User: Two sequences to begin with.
The target, a 4-oxalocrotonate tautomerase-like domain-containing protein from Pseudomonadota: MPLVQVQHLAGAFTRDQQTQLIRDITDAFVRVSGDAIRPNVLVTISEIASGLWSTGGVPLTIEEVERRRAARDRG
The starting binder, an antibody Fv with heavy chain (HC) and light chain (LC): VH: EVQLVESGGGLVQPGGSLRLSCAASGFTISNYTMSWVRQAPGKGLEWVANIEPGRDTTYYLDSLKGRFTISRDNAKNSLYLQMNSLRAEDTAVYYCARQRFLPIQGLSPWGQGTLVTVSS VL: DIQMTQSPSSLSASVGDRVTITCRASQGISSYLAWYQQKPGKAPKLLLYAASKLESGVPSRFSGSGSGTDFTLTISSLQPEDFATYYCQQNYENPRTFGQGTKVEIK

The two are predicted to dock like this:
């Protein structure tokens, strides 16, 4: 029984996008293993609060994501 | 100085068609969810449609499906709303707006709006 | 679809008053709520996002609170430039529905 755990920054996806992600992940297993696997594919999505997602000990917040995006769009 | 400028509004008879345009500057339109929002005279805001980055997945207000089509031209950095089979109740100011990078951040900026009047 | 209900539909207030506007979602939207200000003949302007975060350039007299279904916008000391119509919007799922608006008028 496959398990896929998805984690992302809170606020980064709408419920529609989360639902689509669950469907697309499940379909990927079905494409590889056939339709019989579908009821056995477990997918969970967890949201990580702003400031608790980090790389190299540097927190990523909603504000920092926007700041980085704005700087990239200007440059 | 991120900017959105709508155009293409005007007077049209019921059953007619109109294509609205929204020119974006200061950002790359293909990286963002873009929205159309309308406001009938003296009324509140009504969300019309979204187009998302990547696969250009579209969503519409249910009552407008089949009549309105949202699209974008990334080479021209422009958003469009094709409106067909127009009705009097479609009379409104139409705004384009950008969803910020994260959906939780809402819509900014908005264009100035373009008026569509559907009248005999 | 998620319905957004604002209260009150309109209010009259004096400069210096504390004003509170509420917004209720028909189902949970976490903190995916934005508040907009609109003046006559102008496009809406984003005031707050994520229920409580102030947009850059918005005065600190504006504040927001809430999570789940019940949200408030508060203006701590109303100023002449704050007379406008205010809208909430959920951006949790499509359709990204707006509340019906709250018109804040001078008494």
């Amino acid at each position: 029984m496959p398990l896929v755990q998805v984690q992302h920054l809170a606020g980064a996806f709408t419920r529609d996008q989360q639902t689509q992600l669950i469907r697309d992940i499940t379909d990927a297993f079905v494409r590889v293993s056939g339709d019989a696997i579908r009821p056995n594919v477990l997918v969970t999505i967890s949201e990580i609060a702003s400031g608790l997602w980090s790389t190299g000990g540097v927190p990523l917040t909603i504000e920092e994501v926007e700041r980085r995006r704005a700087a990239r769009d200007r440059g | 100085e991120v900017q959105l400028v709508e155009s293409g509004g005007g007077l049209v008879q019921p059953g007619g068609s109109l294509r609205l345009s929204c020119a974006a500057s200061g950002f790359t339109i293909s990286n963002y969810t873009m929205s159309w929002v309308r406001q009938a005279p003296g009324k509140g805001l009504e969300w019309v449609a979204n187009i998302e980055p990547g696969r250009d997945t579209t969503y519409y207000l249910d009552s407008l499906k089949g009549r309105f089509t949202i699209s974008r031209d990334n080479a021209k950095n422009s958003l469009y709303l094709q409106m067909n089979s127009l009705r009097a109740e479609d009379t409104a100011v139409y705004y384009c707006a950008r969803q910020r990078f994260l959906p939780i951040q809402g819509l900014s900026p908005w264009g100035q709006g373009t008026l569509v009047t559907v009248s005999s | 679809d998620i319905q957004m209900t604002q209260s009150p539909s309109s209010l009259s207030a004096s400069v210096g008053d504390r004003v509170t506007i509420t917004c209720r979602a028909s189902q949970g939207i976490s903190s995916y709520l934005a508040w907009y200000q609109q003046k006559p003949g102008k496009a809406p302007k984003l005031l707050l996002y994520a229920a409580s975060k102030l947009e850059s350039g918005v005065p600190s007299r504006f504040s927001g609170s809430g999570s789940g279904t019940d949200f408030t916008l508060t203006i701590s000391s109303l100023q002449p430039e704050d007379f406008a119509t205010y809208y909430c919007q959920q951006n949790y799922e499509n359709p990204r529905t707006f509340g019906q608006g709250t018109k804040v008028e001078i008494k």
Where does the one sit on the other?

Model: Everything said here about binding comes from computed structure predictions, not from measurement. Numbering runs sequentially along each chain, so it isn't an antibody scheme. Binder residues carry HC or LC; the others belong to the target.

The modelled site is a loop, Ala10 to Thr14, flanked by two helices. HC Leu102, Pro103 and Ile104, in CDR-H3, pack along the loop, and HC Ile104 also pairs backbone to backbone with Gly11. LC Tyr32 hydrogen-bonds to the loop's backbone. On the helix after the loop, LC Tyr92 holds Arg15, LC Asn94 and HC Tyr59 meet Asp16, and HC Arg55 forms a salt bridge with Asp24. On the other helix, HC Phe101 packs on Val65 and Arg69, HC Arg100 and Gln105 reach Glu66, LC Lys53 pairs with Glu63, and HC Tyr32 hydrogen-bonds to Asp73.

User: I would like to ask whether HC p.Leu102Tyr is bad news for the predicted binding.

Model: No, neither good nor bad: predicted binding is about the same, and the starting design remains the running best. HC Leu102 packs on Ala12, Ile62 and Val65. Tyr102 keeps all three and adds Leu9 and Gly11. Tyrosine is larger, which probably explains the wider reach, but the extra contacts bring no predicted gain.

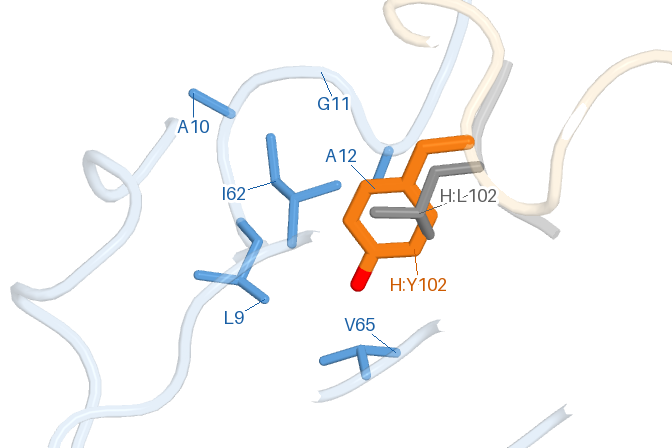
HC p.Leu102Tyr, with the old side chain in gray, the new one in orange and target residues, including Ala12, Ile62 and Val65, in blue. Only one of the repeated predictions is pictured each time, with dashes for its possible hydrogen bonds; the text goes by what most predictions agree on, which may be fewer bonds.

User: Does HC p.Phe101Leu strengthen how the binder is expected to hold onto the target?

Model: No, predicted binding stays roughly where it was, so this mutation isn't carried forward. HC Phe101 packs on Val65 and Arg69; Leu101 keeps Arg69 but exchanges Val65 for Glu66. Both side chains are hydrophobic, so an aromatic ring doesn't seem essential here, at least in this design.

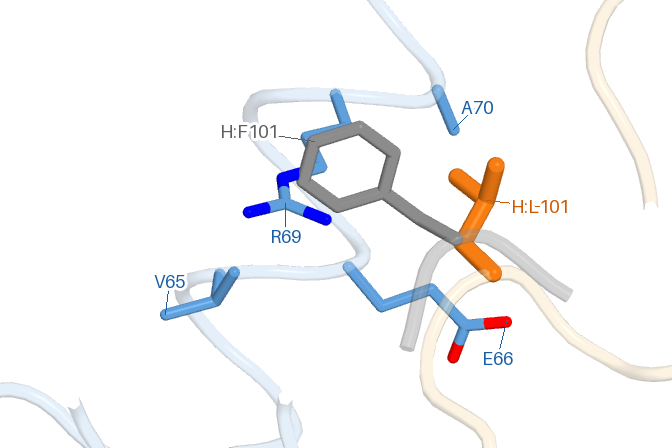
HC p.Phe101Leu beside Val65, Glu66, Arg69 and Ala70 of the target.

User: What would you expect HC p.Tyr59Phe to do to the strength of binding, if anything?

Model: Probably nothing; the mutant is predicted to bind about as well, and the running best is unchanged. HC Tyr59, in CDR-H2, packs on Asp16, and so does Phe59. The mutation removes only a hydroxyl, which made no recorded hydrogen bond to the target, so its loss plausibly costs little.

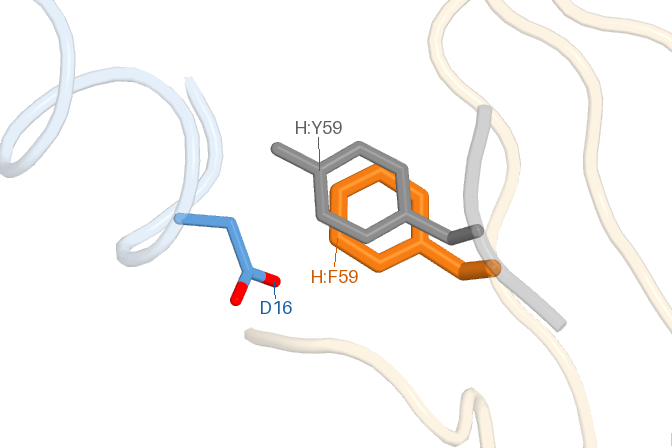
HC p.Tyr59Phe next to the target's Asp16.

User: HC p.Ile104Ser: keep or toss, binding-wise?

Model: Toss; predicted binding worsens. HC Ile104 pairs with Gly11 through the backbone and packs on it. Ser104 is modelled doing both, and LC Ser30 even gains a hydrogen bond to Glu47. The contact list therefore doesn't explain the loss. One possible reason is that serine is smaller and more polar, giving up hydrophobic surface.

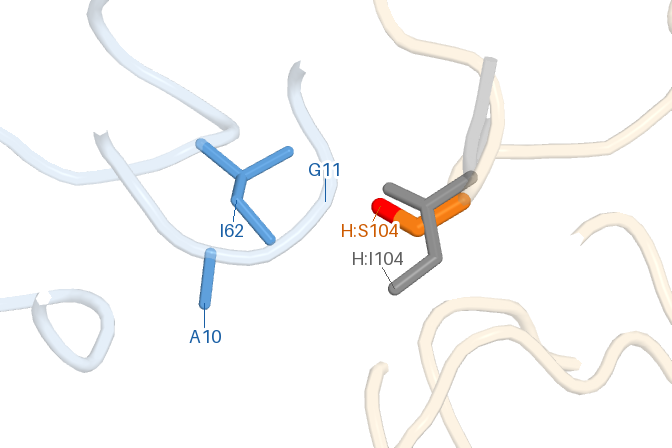
HC p.Ile104Ser near Ala10, Gly11 and Ile62 of the target.

User: Still on the starting design, is HC p.Pro103Lys bad news for predicted binding?

Model: Yes, very bad news: the mutant is predicted to bind far worse, and it is dropped. HC Pro103 packs on Ala12, Phe13 and Thr14. For Lys103 the model finds no placement it can trust, so its new contacts can't be described. A likely problem is that lysine brings a positive charge to a patch of uncharged residues.

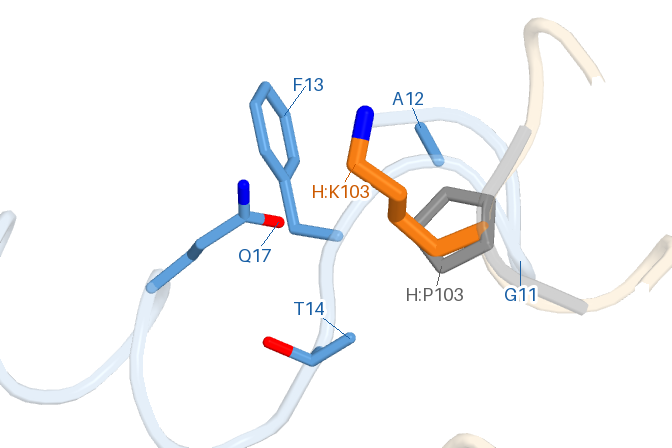
HC p.Pro103Lys at the target loop, with Ala12, Phe13 and Thr14 among the residues drawn.

User: Does HC p.Ile104Pro strengthen the predicted hold on the target?

Model: No, predicted binding gets much weaker, and the starting design stays the running best. HC Ile104 contributes its backbone pairing and packing at Gly11, whereas Pro104 has no reliable modelled position. Proline restricts the backbone, so it may disturb the very stretch that pairs with Gly11.

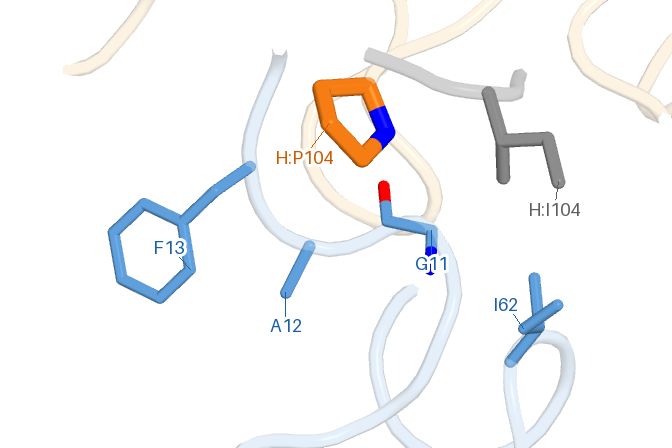
HC p.Ile104Pro laid onto the earlier design's pose, near Gly11, Ala12, Phe13 and Ile62 of the target.

User: What would you expect HC p.Tyr32Phe to do to the strength of binding?

Model: Probably strengthen it. The mutant is predicted to bind better and becomes the running best, so Phe32 is carried forward. HC Tyr32, in CDR-H1, hydrogen-bonds to Asp73; Phe32 cannot, and only grazes that residue. Meanwhile HC Phe101 shifts, leaving Val65 and packing on Glu66 and Ala70. The tyrosine's hydroxyl seems dispensable, perhaps because burying a polar group has a cost, but the contacts don't settle why binding should improve.

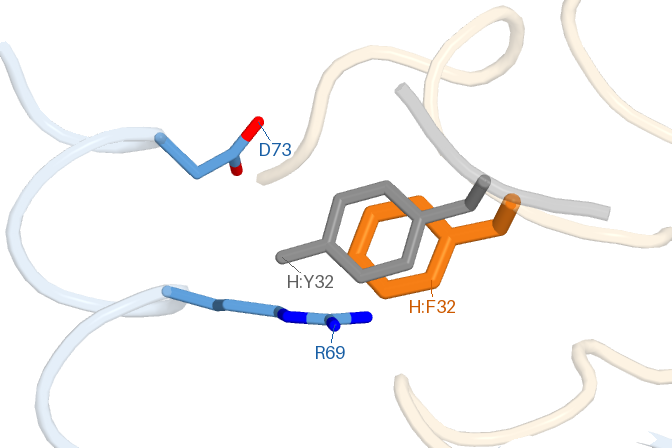
HC p.Tyr32Phe near Arg69 and Asp73 of the target.

User: On that new running best, HC p.Arg100Gly: keep or toss?

Model: Toss; binding is predicted to worsen. HC Arg100 forms a salt bridge with Glu66, and Gly100 has no lasting contact with the target. LC Tyr49 also loses its hydrogen bond to Glu63. Glycine has no side chain to offer a charge, so the lost attraction to Glu66 is a reasonable explanation.

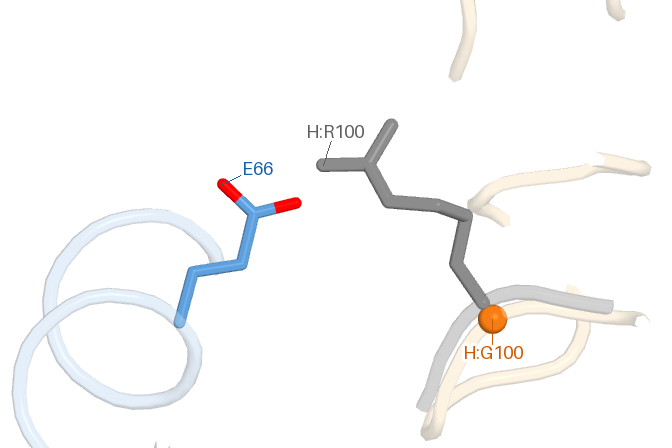
HC p.Arg100Gly opposite the target's Glu66.

User: Is HC p.Gln105Met bad news for the predicted binding?

Model: No, it's good news: predicted binding improves, and the running best now carries both Phe32 and Met105. HC Gln105 packs on Ile62 and hydrogen-bonds to Glu66. Met105 packs on both, without the hydrogen bond. Around it, the backbones of HC Thr28 and Phe101 gain hydrogen bonds to Asp73 and Glu66, and HC Leu102 reaches Gly11. Against that, the HC Arg100 salt bridge, the packing of HC Glu52 on Gln17 and the LC Tyr32 bond to Glu47 disappear. Methionine's greater hydrophobicity probably suits Ile62.

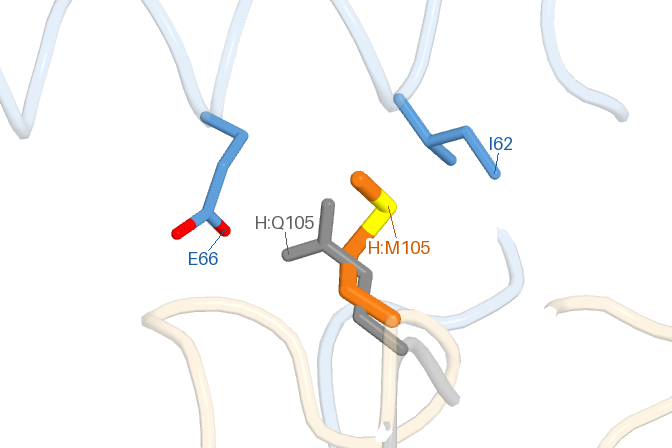
HC p.Gln105Met between Ile62 and Glu66 of the target.

User: Does HC p.Ile104Leu, on this latest design, strengthen the predicted grip?

Model: No, predicted binding gets much weaker, so Ile104 stays. Leu104 still packs on Gly11 and adds Ile62, but the backbone pairing with Gly11 is gone, as is HC Leu102's packing there. Leucine is as hydrophobic and as large as isoleucine, so the difference may lie in its shape and the lost pairing.

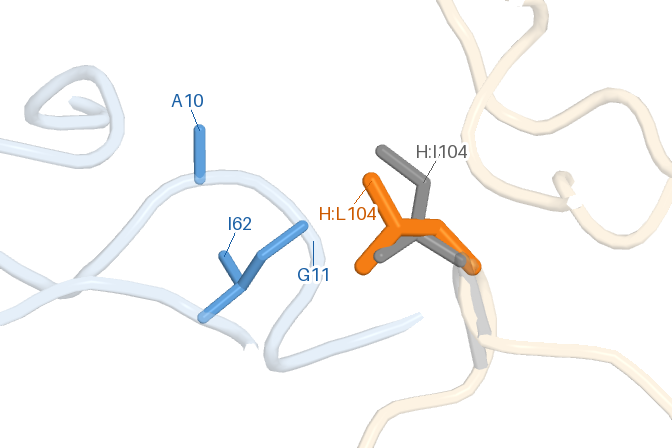
HC p.Ile104Leu near Ala10, Gly11 and Ile62 of the target.

User: What would you expect HC p.Phe32Leu to do to binding strength, if anything?

Model: Probably nothing: predicted binding is about the same, and Phe32 is retained. In the running best, HC Phe32 packs on Asp73; Leu32 makes no steady contact with the target. That contact therefore seems to count for little, which fits the earlier loss of the tyrosine's hydrogen bond without harm.

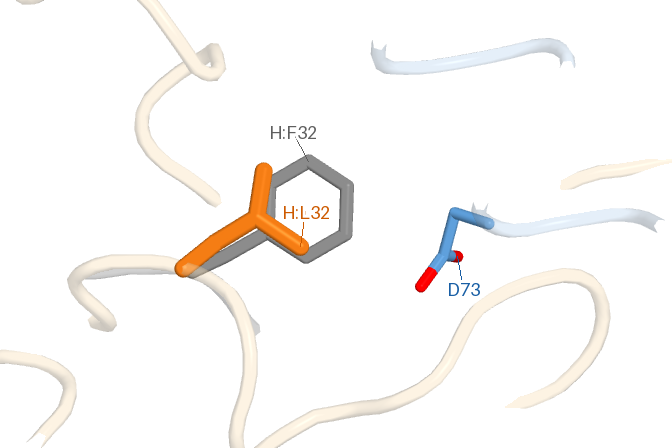
HC p.Phe32Leu beside the target's Asp73.

User: HC p.Glu52Gln: keep or toss, binding-wise?

Model: Toss; the prediction is for weaker binding. HC Glu52, in CDR-H2, only just meets Gln17, and Gln52 does no more. The one recorded change is nearby, where HC Tyr59 stops packing on Asp16. The mutation removes a negative charge while keeping a similar size, but the contacts don't show why that should matter.

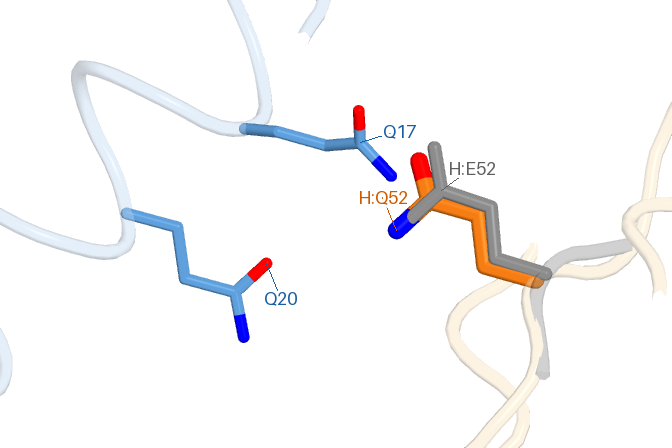
HC p.Glu52Gln near Gln17 and Gln20 of the target.

User: Is HC p.Asn31Asp bad news for predicted binding?

Model: Yes, it's bad news: the mutant is predicted to bind worse, and the running best stands. HC Asn31 hydrogen-bonds to Asp73. Asp31 instead forms a salt bridge with Arg69, while HC Glu52 packs on Gln17 and HC Arg100 regains its salt bridge with Glu66. These gains don't rescue it, probably because Asp31 places a second negative charge close to Asp73.

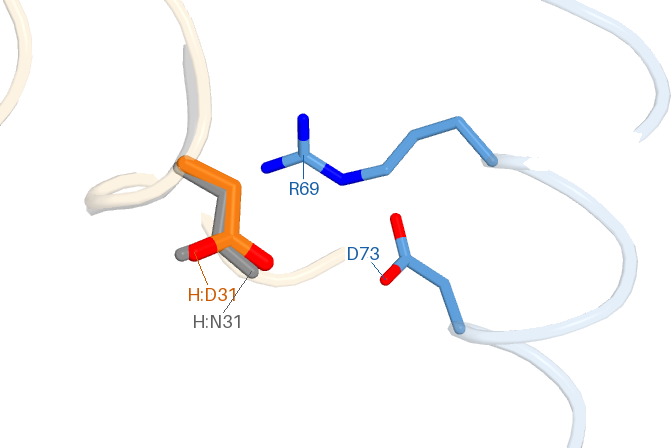
HC p.Asn31Asp near Arg69 and Asp73 of the target.

User: Does LC p.Tyr49Leu strengthen the expected hold on the target?

Model: No, predicted binding gets weaker, and Tyr49 is kept. LC Tyr49, a framework residue, hydrogen-bonds to Glu63 and packs on it; Leu49 has no steady contact. LC Lys53 takes up a salt bridge with Glu63, and HC Arg100 one with Glu66, yet the mutant still falls behind. Leucine cannot replace the hydroxyl's hydrogen bond, which may be part of the cost.

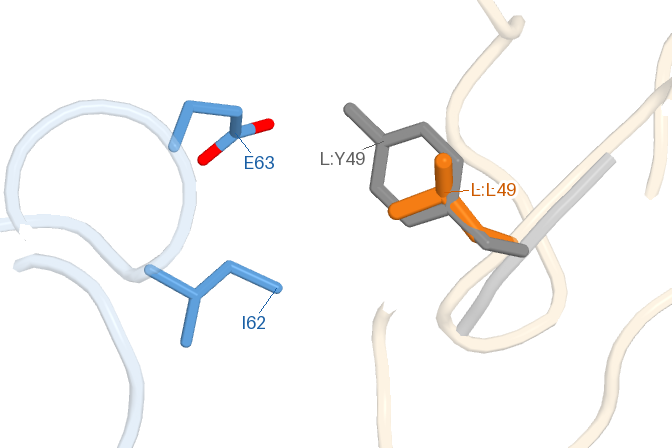
LC p.Tyr49Leu near Ile62 and Glu63 of the target.

User: What would you expect HC p.Arg100Trp to do to the strength of binding?

Model: Probably weaken it, and by a lot; the running best keeps Arg100. There, HC Arg100 only brushes Glu66, whereas Trp100 packs on it and hydrogen-bonds to it. LC Lys53 also gains a salt bridge with Glu63. But HC Thr28 and Asn31 lose their hydrogen bonds to Asp73. Tryptophan is bulky and uncharged, so it may fit poorly here, despite its closer contact with Glu66.

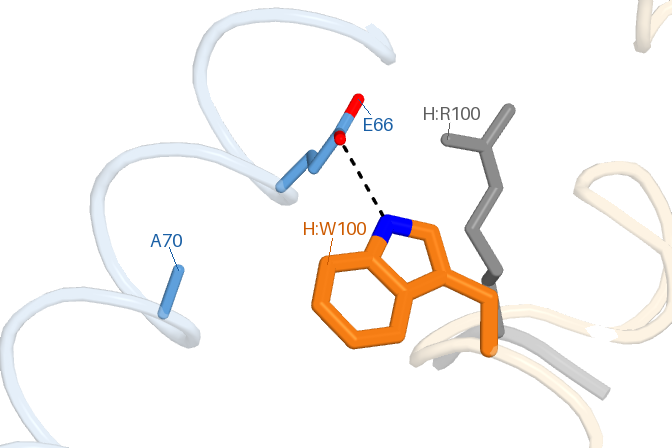
HC p.Arg100Trp near Glu66 and Ala70 of the target.

User: HC p.Met105Val: keep or toss?

Model: Toss; predicted binding worsens. HC Met105 packs on Ile62 and Glu66, while Val105 keeps only Glu66. Salt bridges appear from HC Arg100 to Glu66 and from LC Lys53 to Glu63, without making up the difference. Valine is shorter, which probably explains why Ile62 is lost.

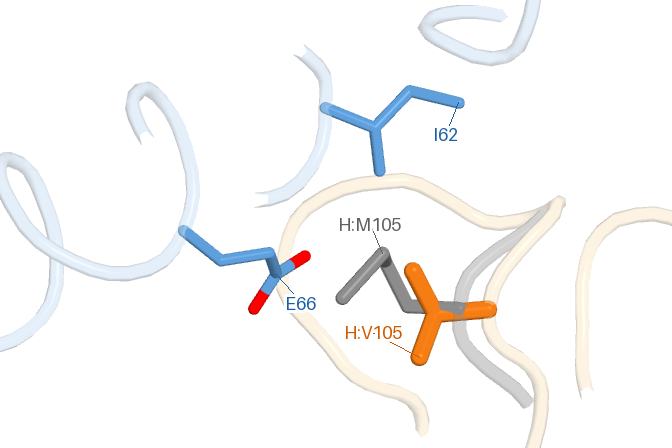
HC p.Met105Val near Ile62 and Glu66 of the target.

User: Which design is predicted to be the best overall?

Model: The one carrying HC p.Tyr32Phe and HC p.Gln105Met. It is predicted to bind far better than the starting design, though confidence in its modelled interface is only moderate.
The final binder, heavy and light chains: VH: EVQLVESGGGLVQPGGSLRLSCAASGFTISNFTMSWVRQAPGKGLEWVANIEPGRDTTYYLDSLKGRFTISRDNAKNSLYLQMNSLRAEDTAVYYCARQRFLPIMGLSPWGQGTLVTVSS VL: DIQMTQSPSSLSASVGDRVTITCRASQGISSYLAWYQQKPGKAPKLLLYAASKLESGVPSRFSGSGSGTDFTLTISSLQPEDFATYYCQQNYENPRTFGQGTKVEIK

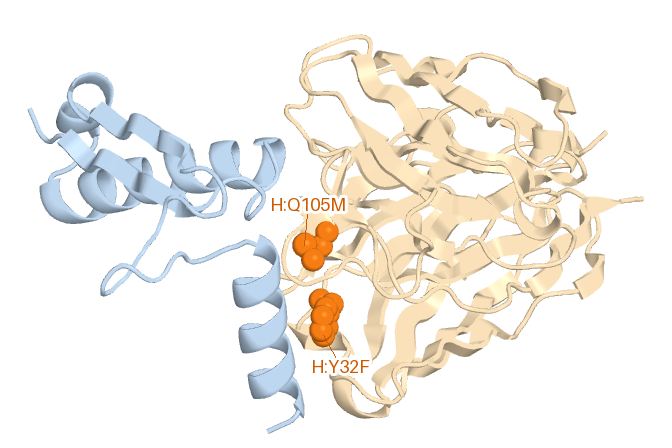
The whole final complex, with the target in pale blue, the binder in pale orange and the side chains changed from the start, HC Phe32 and Met105, as orange spheres.

User: So what does this target want from a binder?

Model: The predictions favor a CDR-H3 that lies along the Ala10 to Thr14 loop. At HC 104 they favor isoleucine, with its backbone paired to Gly11: serine, leucine and proline all do worse. At HC 103 they favor proline over a charged lysine. HC 105 suits a long, hydrophobic side chain that reaches Ile62, since methionine beats both polar glutamine and shorter valine, although glutamine was compared only with Phe32 already in place.

HC 102 and 101 are more tolerant, accepting tyrosine and leucine respectively, but both were tried only in the starting design. HC 59 needs no hydroxyl, and HC 32 does well with a plain hydrophobic residue.

Near the acidic residues Glu63, Glu66 and Asp73, the predictions favor keeping LC Tyr49, HC Arg100 and HC Asn31, and avoiding added negative charge beside Asp73. Arginine's exact role at HC 100 is unclear, because its salt bridge is absent from the best design. HC Glu52 is also worth keeping, for reasons the contacts don't reveal. Above all, more contacts don't guarantee a better prediction: Tyr102 and Trp100 both gain some without any benefit.